Shaping an antibody Fv against a bacterial toxin

The target is a bacterial toxin, or one domain of it: MADYRLSRLALADLKAIALYTRQTWGLAQAQQYLAELEEMILRLASNSHLGRACDEIRKGYRRIEQRRHVLFYRVRRSSRSAQSETVEIIRILHARMLPGEHLGEE

The starting binder is an antibody Fv: VH: QVQLVQSGAEVKKPGASVKVSCKASGYTFLDYYMHWVRQAPGQGLEWMGETIFASGGPTYNEKFKGKATMTRDTSTSTAYMELSSLRSEDTAVYYCTIAKIGGDGLEYWGQGTLVTVSS VL: DIVMTQTPLSLSVTPGQPASISCRSSQSLLLPYGINLLEWYLQKPGQSPKLLIYKASNRKSGVPDRFSGSGSGTDFTLKISRVEAEDVGVYYCFQDVGFHSTFGQGTKLEIK

In silico complex, binder last:
Amino acid sequence: MADYRLSRLALADLKAIALYTRQTWGLAQAQQYLAELEEMILRLASNSHLGRACDEIRKGYRRIEQRRHVLFYRVRRSSRSAQSETVEIIRILHARMLPGEHLGEE
Amino acid sequence: QVQLVQSGAEVKKPGASVKVSCKASGYTFLDYYMHWVRQAPGQGLEWMGETIFASGGPTYNEKFKGKATMTRDTSTSTAYMELSSLRSEDTAVYYCTIAKIGGDGLEYWGQGTLVTVSS
Amino acid sequence: DIVMTQTPLSLSVTPGQPASISCRSSQSLLLPYGINLLEWYLQKPGQSPKLLIYKASNRKSGVPDRFSGSGSGTDFTLKISRVEAEDVGVYYCFQDVGFHSTFGQGTKLEIK
């Protein structure tokens, strides 16, 4: 069974999205959108190859879009089990943001 | 260079359907949003919706839910918009346009497809 | 949806004179990291729209420096320092922040 985790920056990204969405469109819309983002994360945990490789942005990274946001993630495998994978959500950025400036590695 | 080439003008009767195509060339990555924009005669631009080209997942302007269906075929780099139950108010030029992820905006526009609905 | 309101809806300008177009959004267009996600487009007669300004103030490559954009949050301005005959057309502001994108009503620029 594949697990997932959020990086510190991805968690901060989620909090910022929640705040902006609530302030702009109200609580109900914010809850719905955050549920959709969580649903996508769970789908990635179940099928880590659902997104596309984006090595041209950062080696080993993958991405998938949910509405106006792009989830950047990577897959880590356990040395104890060949079928044990962890999906690490690295960032959740608006599609119009430049990936390199906001991935925290440059 | 990236080009968007749309299908030709259509003349339809009320109640019919039309499917407008938009083929992207000169760009091989799937990292863009395809938007559809309409312009009725003498009117401004109106955003209709978008597809995420890699995954599909259309998002519609609420006004066009049930009227428009947006799809794509990644193997041919072609997006489609189908309009159903056409009425004279659907007469317009329909544009496709691309926003790259991380890009500057709606950078590439198709030439437009005139759809005329007349009885 | 985020409503985009342009003023004026029509301008008639003597060549060489400045022009200014306002765009106001019903919600803030300010994203994290100080990004104001507001764009300006020009649709010349008989043509598809073209991107002029992105992120409120950045000129697209090839756009003359007489065009400038400014503003933040909900209040944005496009300025043309010296209007030329080729600037004729309809100018639109556009937002891509919300769940749905929206255009302003358009501002028609004509030469006197």
């Amino acid at each position: 069974m594949a697990d997932y985790r959020l990086s510190r920056l991805a968690l901060a990204d989620l909090k910022a999205i929640a705040l902006y969405t609530r302030q702009t469109w109200g609580l109900a819309q914010a809850q719905q959108y955050l549920a959709e983002l969580e649903e996508m994360i769970l789908r990635l945990a179940s099928n880590s190859h659902l997104g596309r490789a984006c090595d041209e942005i950062r080696k080993g990274y993958r991405r998938i879009e949910q509405r106006r946001h792009v989830l950047f993630y990577r897959v880590r495998r356990s040395s104890r089990s060949a079928q044990s994978e962890t999906v690490e959500i690295i960032r959740i950025l608006h599609a119009r943001m430049l990936p390199g400036e906001h991935l925290g590695e440059e | 260079q990236v080009q968007l080439v749309q299908s030709g003008a259509e003349v339809k009767k009320p109640g019919a359907s039309v499917k407008v195509s938009c083929k992207a060339s000169g760009y091989t990555f799937l990292d863009y949003y395809m938007h559809w924009v309409r312009q009725a005669p003498g009117q401004g631009l109106e955003w209709m919706g978008e597809t995420i080209f890699a995954s599909g997942g259309p998002t519609y302007n609420e006004k066009f839910k049930g009227k428009a269906t947006m799809t794509r075929d990644t193997s041919t780099s072609t997006a489609y918009m189908e309009l159903s139950s056409l009425r004279s108010e659907d007469t317009a030029v329909y544009y496709c346009t691309i926003a790259k992820i991380g890009g500057d905006g709606l950078e590439y526009w198709g030439q437009g497809t005139l759809v005329t609905v007349s009885s | 949806d985020i409503v985009m309101t342009q003023t004026p809806l029509s301008l008639s300008v003597t060549p060489g004179q400045p022009a200014s177009i306002s765009c106001r959004s019903s919600q803030s267009l300010l994203l994290p990291y100080g990004i104001n996600l507001l764009e300006w487009y020009l649709q010349k007669p008989g043509q598809s729209p073209k991107l002029l300004i992105y992120k409120a103030s950045n000129r697209k490559s090839g756009v003359p420096d007489r065009f400038s954009g400014s503003g933040s949050g909900t209040d944005f301005t496009l300025k043309i320092s010296r209007v030329e005959a080729e600037d004729v057309g309809v100018y639109y502001c556009f937002q891509d922040v919300g769940f749905h994108s929206t255009f302003g009503q358009g501002t028609k620029l004509e030469i006197k």

The site is rich in arginine. The target presents R63, E65, V70 and H94 on strands, R52, R67, R68, A95, R96 and M97 on loops, and Y20 and W25 on a helical stretch. Numbering runs sequentially along each chain, without an antibody scheme. All structures are modelled, and each effect comes from comparing predicted interfaces, so nothing here is measured. Every trial mutates the best design so far, called the template.

Trial 1 assesses light-chain D96T; the binder is predicted to far outperform the template. In CDR-L3, the aspartate forms salt bridges with target R68 and R96 and backbone hydrogen bonds with R68 and H94. Threonine keeps only the backbone bond to R68. Elsewhere some contacts fade, while light-chain P32 meets target Y20, light-chain K55 bonds to the backbone of target R96, and heavy-chain T59 bonds to target R67. A small neutral residue may let the interface settle better. This design becomes the template.

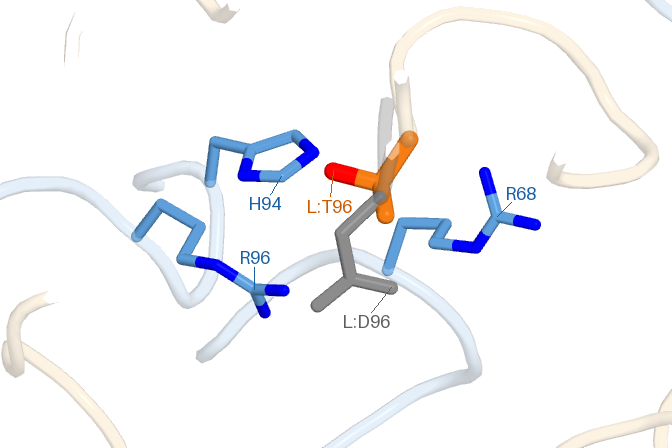
Light-chain D96T near target R68, H94 and R96, with the old side chain gray, the new one orange and target residues blue. Here and below, any dashes link polar atoms that lie close in one sampled model; the text follows the consensus of the predictions, so the two can differ.

In trial 2, heavy-chain G102A modifies the binder, and its predicted affinity falls. This CDR-H3 glycine makes a backbone-to-backbone hydrogen bond with target A95. Alanine keeps it and adds packing on target P99, but light-chain F99 and S101 lose hold of target R67 and R68, respectively. Even a methyl group may disturb the fit here.

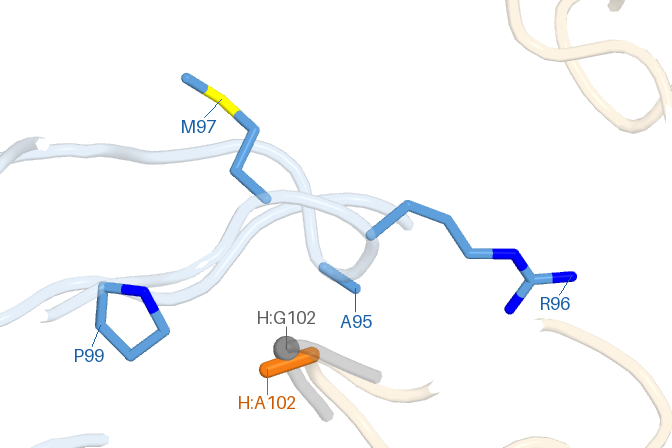
Heavy-chain G102A beside target A95, R96, M97 and P99.

Trial 3 sets heavy-chain G105V against the template, and the prediction is far worse. The glycine only grazes target R96, and with valine the complex cannot be modelled reliably. Direct contacts explain little; perhaps CDR-H3 needs a backbone shape that branched valine resists.

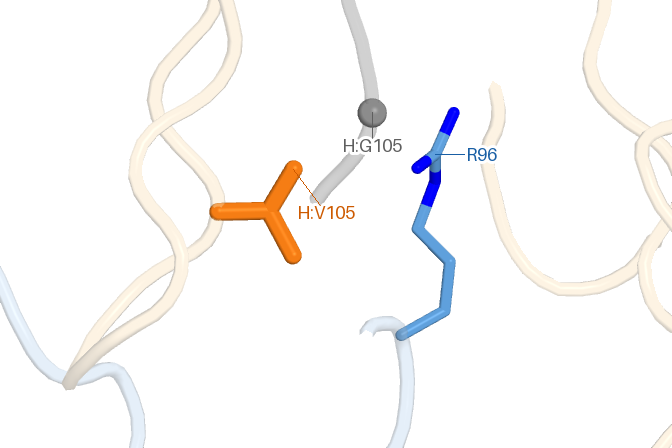
Heavy-chain G105V near target R96, with the variant laid onto the template's pose.

Trial 4 tests light-chain V97L; the binder is expected to underperform the template. This CDR-L3 valine lies against target Y20, and its backbone bonds to target Y20 and W25. Leucine retains the packing but drops the bond to Y20, and light-chain S101 releases target R68. The longer side chain probably nudges the loop out of place.

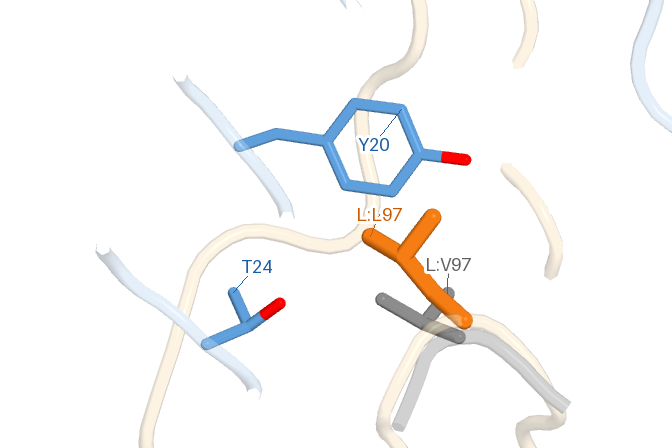
Light-chain V97L beside target Y20 and T24.

Light-chain Q27I is the mutation in trial 5, and predicted affinity holds steady. The CDR-L1 glutamine brushes target Q23 and T24, whereas isoleucine rests on T24. Extra packing at this edge appears to buy little, and the template keeps glutamine.

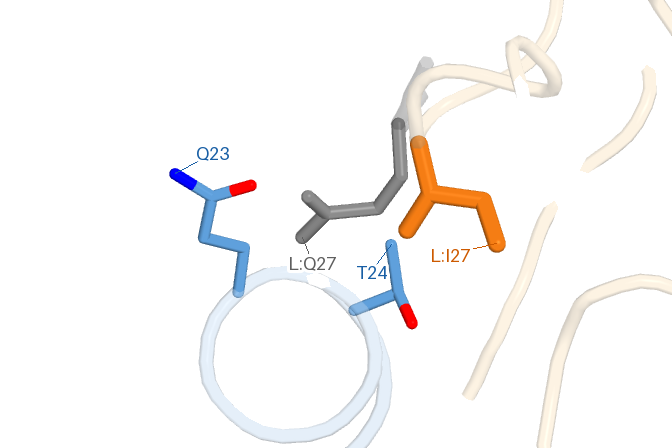
Light-chain Q27I beside target Q23 and T24.

Trial 6 compares light-chain V97H with the template and comes out far worse in prediction. Histidine packs on target T24 as well as Y20 but, like leucine, loses the backbone bond to Y20. Together the two substitutions suggest room for a compact hydrophobic side chain, with a larger, polar ring fitting especially poorly.

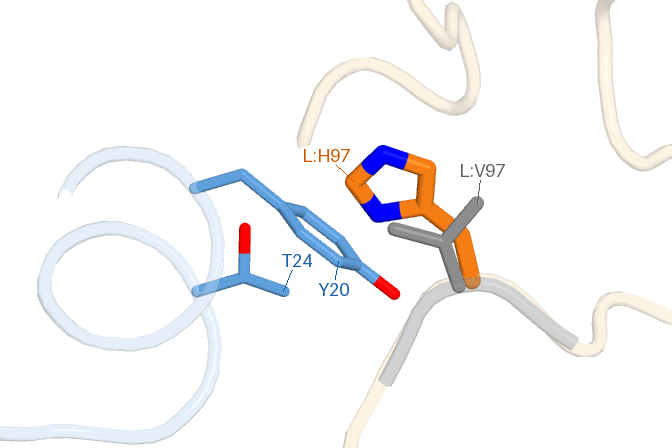
Light-chain V97H beside target Y20 and T24.

Trial 7 assesses light-chain K55T; the binder is predicted to fall far short of the template. From CDR-L2, lysine hydrogen-bonds to the backbone of target R96, while threonine makes no lasting contact. It is presumably too short. A positive residue can thus be useful beside an arginine when its partner is the backbone.

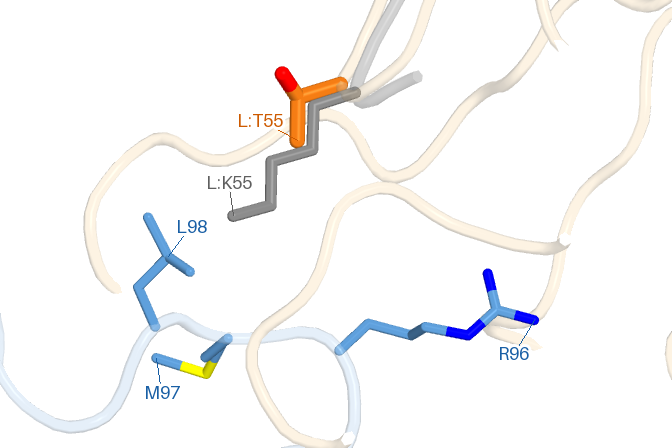
Light-chain K55T near target R96, M97 and L98.

In trial 8, the binder takes heavy-chain D31Y + light-chain T96Q + light-chain G98D, and its predicted affinity drops sharply. In the template, heavy-chain D31 pairs with target R52 and R63, and both light-chain residues bond through their backbones to target R68. The variant docks differently: the tyrosine lies on target L34, A35 and E38, while the glutamine and aspartate merely skim target K15 and R8. This trial cannot say which mutation causes the move.

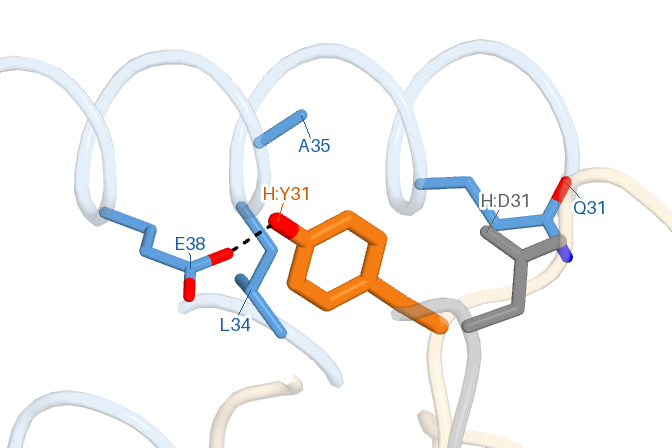
Heavy-chain D31Y near target Q31, L34, A35 and E38, with the template laid onto the variant's pose.

Trial 9 weighs heavy-chain D31R + light-chain K55Y + light-chain G98K against the template, with a far worse predicted result. No dependable pose emerges. The original residues engage target R52 and R63, the R96 backbone, and R68, respectively. Placing new positive charges opposite arginines plausibly causes repulsion, but the effects cannot be separated.

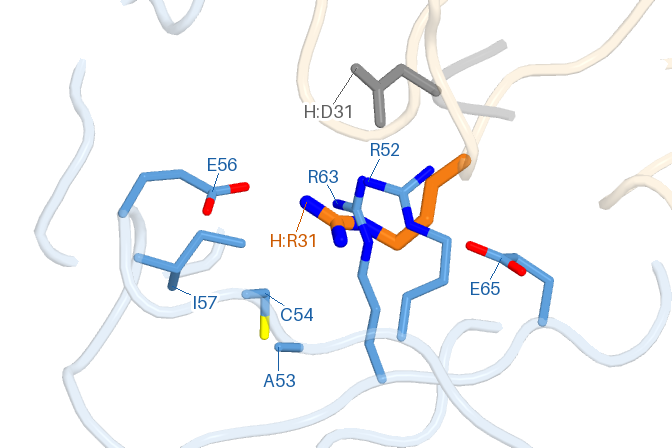
Heavy-chain D31R near target R52, R63 and E65, with the variant laid onto the template's pose.

Trial 10 examines heavy-chain G102Q + light-chain T96G + light-chain G98A; the binder is expected to do far worse than the template. Its placement on the target is uncertain. All three original residues make backbone hydrogen bonds, the first to target A95 and the others to target R68. Replacing or adding glycines may reshape these loops, though no one mutation can be blamed.

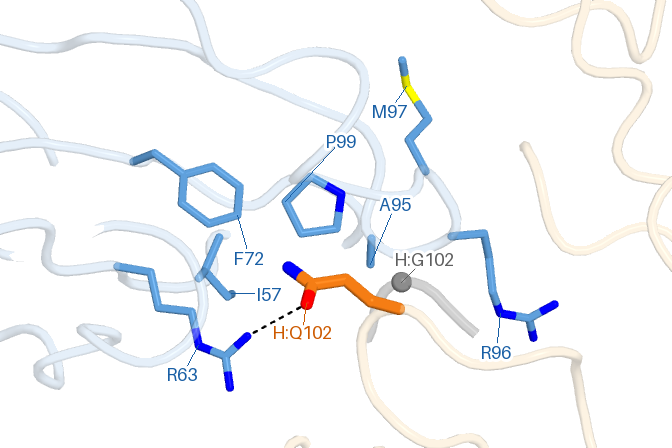
Heavy-chain G102Q near target A95, R96, M97 and P99.

Trial 11 modifies the binder through heavy-chain E50Y + heavy-chain A54Y + light-chain N58K, and its predicted affinity rises. In CDR-H2, position 50 trades a salt bridge with target R68 for packing on target R67. Position 54, formerly just grazing target E65, now covers target G51, R52 and I64 and hydrogen-bonds to the backbone of target L50. Light-chain position 58 has no stable contact before or after. Tyrosine rings can lie well along arginine side chains, but the gain belongs to the set, and all three mutations enter the template.

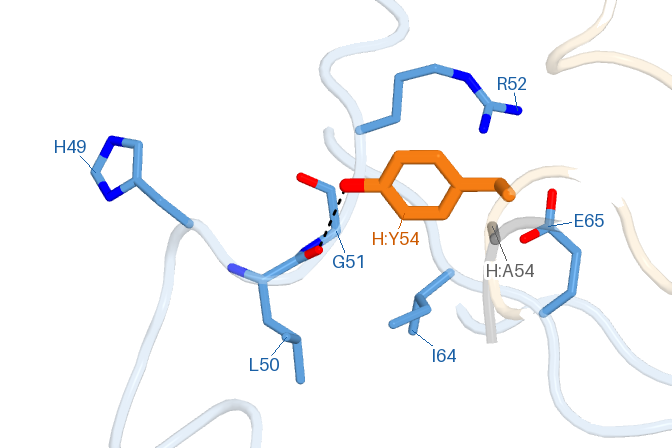
Heavy-chain A54Y among target L50, G51, R52, I64 and E65.

Trial 12 sets heavy-chain T59D against the template, and the prediction is worse. The CDR-H2 threonine's hydrogen bond to target R67 becomes salt bridges with R67 and R68. However, heavy-chain Y33 and Y50 lose packing on target E65 and R67, respectively, and heavy-chain D31 comes near the like charge of E65. The new ion pairs seem to cost more in surrounding fit than they return.

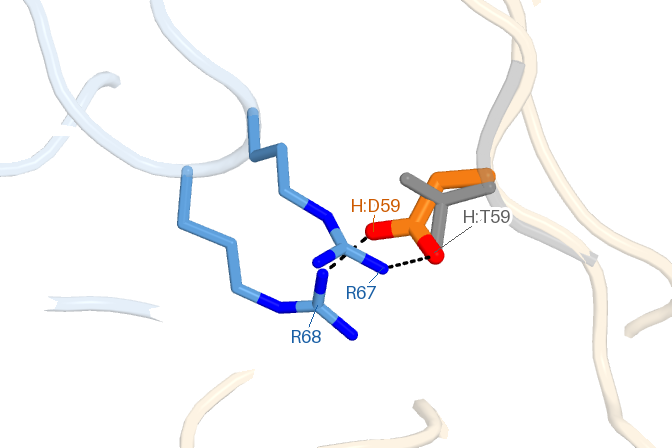
Heavy-chain T59D beside target R67 and R68.

Trial 13 assesses heavy-chain S55T; the binder is predicted to outperform the template. This CDR-H2 serine scarcely reaches target E65, whereas threonine packs on target I64. The added methyl group likely supplies hydrophobic contact while the hydroxyl is preserved. The mutation is carried forward.

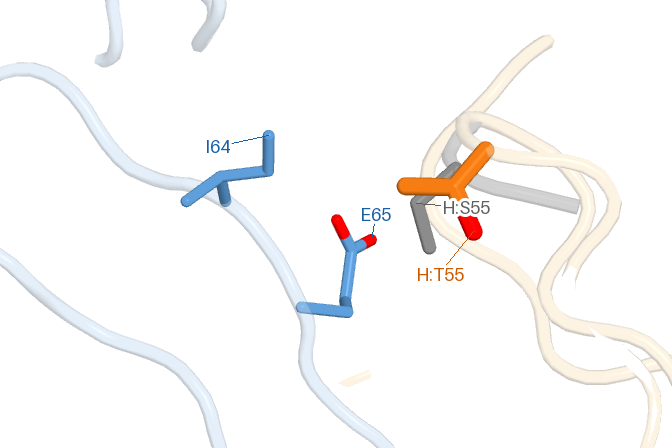
Heavy-chain S55T beside target I64 and E65.

In trial 14, light-chain S101T alters the binder, and its predicted affinity declines. The CDR-L3 serine hydrogen-bonds to target R68, which threonine hardly contacts, and light-chain T96 shifts from a side-chain to a backbone bond with that arginine. The same substitution that helps beside target I64 probably crowds a polar arrangement here.

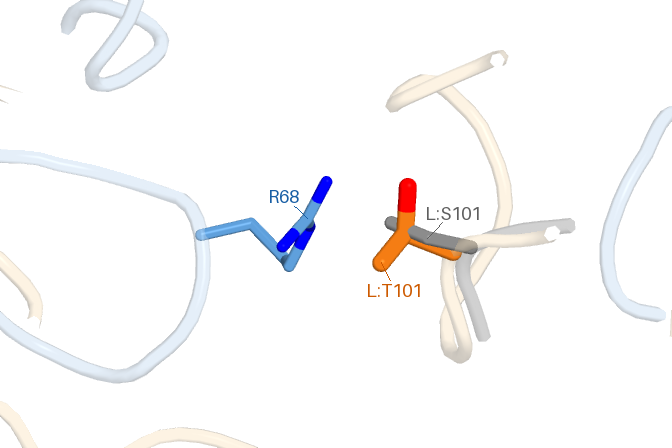
Light-chain S101T beside target R68.

Trial 15 compares heavy-chain D31Y with the template, and it is modelled as far worse. The CDR-H1 salt bridge to target R63 disappears, and tyrosine settles on target Q31, L34, A35 and E38, the patch seen in trial 8. Contacts with target R52, R67 and M97 are lost elsewhere. This mutation alone is enough to shift the pose, suggesting that the aspartate helps orient the binder.

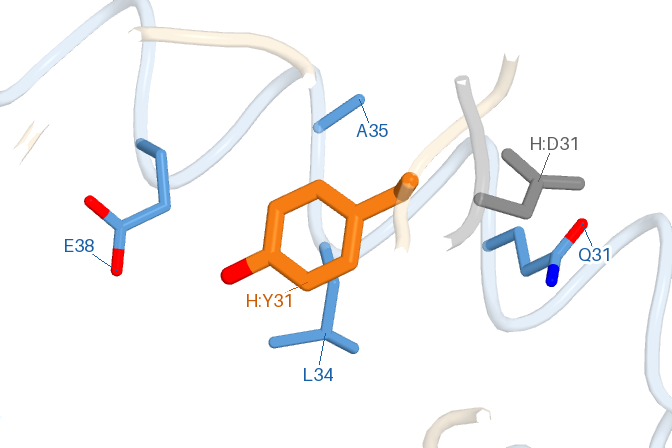
Heavy-chain D31Y near target Q31, L34, A35 and E38, with the template laid onto the variant's pose.

Trial 16 tests heavy-chain T59S + light-chain P32A + light-chain K55P; the binder is predicted to lag far behind the template. No trustworthy complex is obtained. Beforehand, the threonine bonds to target R67, the proline packs on target A16 and Y20, and the lysine only lightly touches target R96 and L98. Removing one proline and adding another could distort the light-chain loops, but the cause remains unresolved.

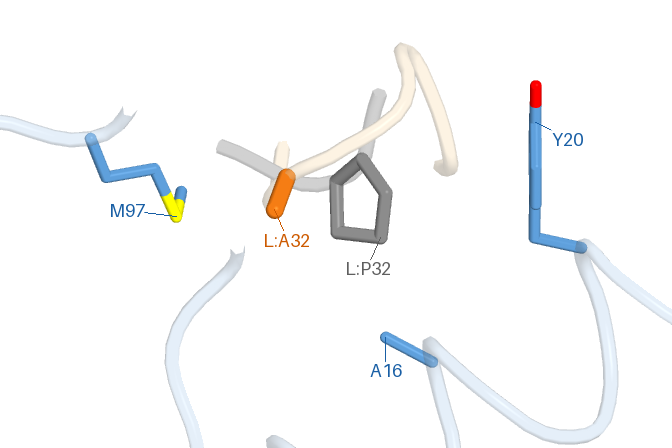
Light-chain P32A near target A16, Y20 and M97.

Trial 17 introduces heavy-chain Y33E + light-chain L37H + light-chain H100N, and predicted affinity falls steeply. The CDR-H1 tyrosine packs on target E65, R67 and A95 and bonds to the R67 backbone; glutamate exchanges all this for a salt bridge with target R96. Light-chain position 37 adds target H94 to its packing on R96, and position 100 stays marginal to target R68. Losing the ring is a plausible cost, though it is not tested alone.

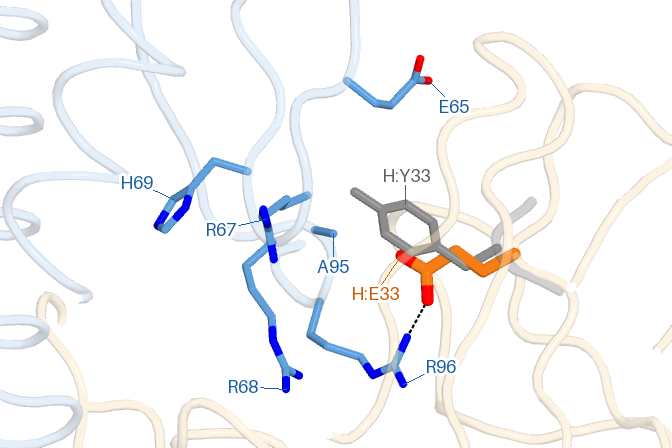
Heavy-chain Y33E among target E65, R67, A95 and R96.

Trial 18 weighs heavy-chain L106K against the template, and the computed outcome is worse. This CDR-H3 leucine sits at the fringe of target R96, and lysine has no consistent target contact. The contacts do not explain the decline; a charge here may unsettle the loop's own packing.

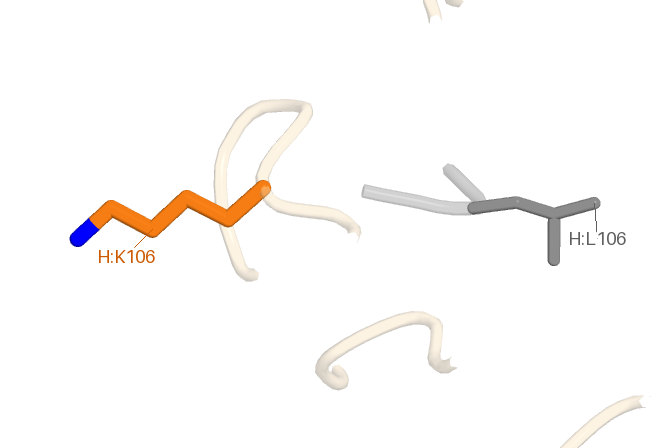
Heavy-chain L106K, with the template laid onto the variant's pose and no target residue near enough to draw.

The best design overall is the one from trial 13, carrying heavy-chain E50Y + A54Y + S55T and light-chain N58K + D96T. Its interface is modelled with confidence, and it is predicted to be far better than the starting binder: VH: QVQLVQSGAEVKKPGASVKVSCKASGYTFLDYYMHWVRQAPGQGLEWMGYTIFYTGGPTYNEKFKGKATMTRDTSTSTAYMELSSLRSEDTAVYYCTIAKIGGDGLEYWGQGTLVTVSS VL: DIVMTQTPLSLSVTPGQPASISCRSSQSLLLPYGINLLEWYLQKPGQSPKLLIYKASKRKSGVPDRFSGSGSGTDFTLKISRVEAEDVGVYYCFQTVGFHSTFGQGTKLEIK

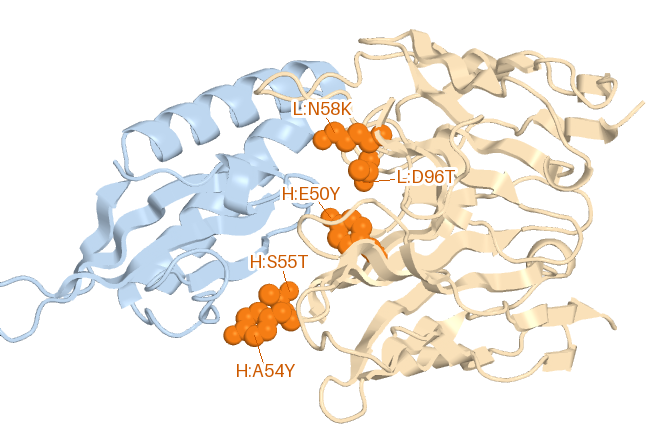
The whole final complex, with the target pale blue, the binder pale orange and side chains that differ from the start as orange spheres.

What this target wants, according to the predictions, is close packing and hydrogen bonding around its arginines, with charge used selectively. On the heavy chain, they favor aspartate at 31 facing target R63, threonine at 55 against target I64, and neutral threonine at 59 beside target R67. Tyrosines at 33, 50 and 54 cover target R52, I64, E65 and R67, though their support comes from combined mutations. Glycine is preferred at 102 and 105, and leucine at 106.

On the light chain, the predictions favor threonine at 96 and serine at 101 for target R68, compact valine at 97 for target Y20, and a long lysine at 55 near the backbone of target R96. Light-chain G98 also bonds to R68, and light-chain E39 retains its salt bridge with R96. They disfavor enlarging the small residues of either CDR3, placing tyrosine at heavy-chain 31, and choosing an acid simply because an arginine is near: at light-chain 96 and heavy-chain 59, threonine is predicted to beat an aspartate that forms salt bridges.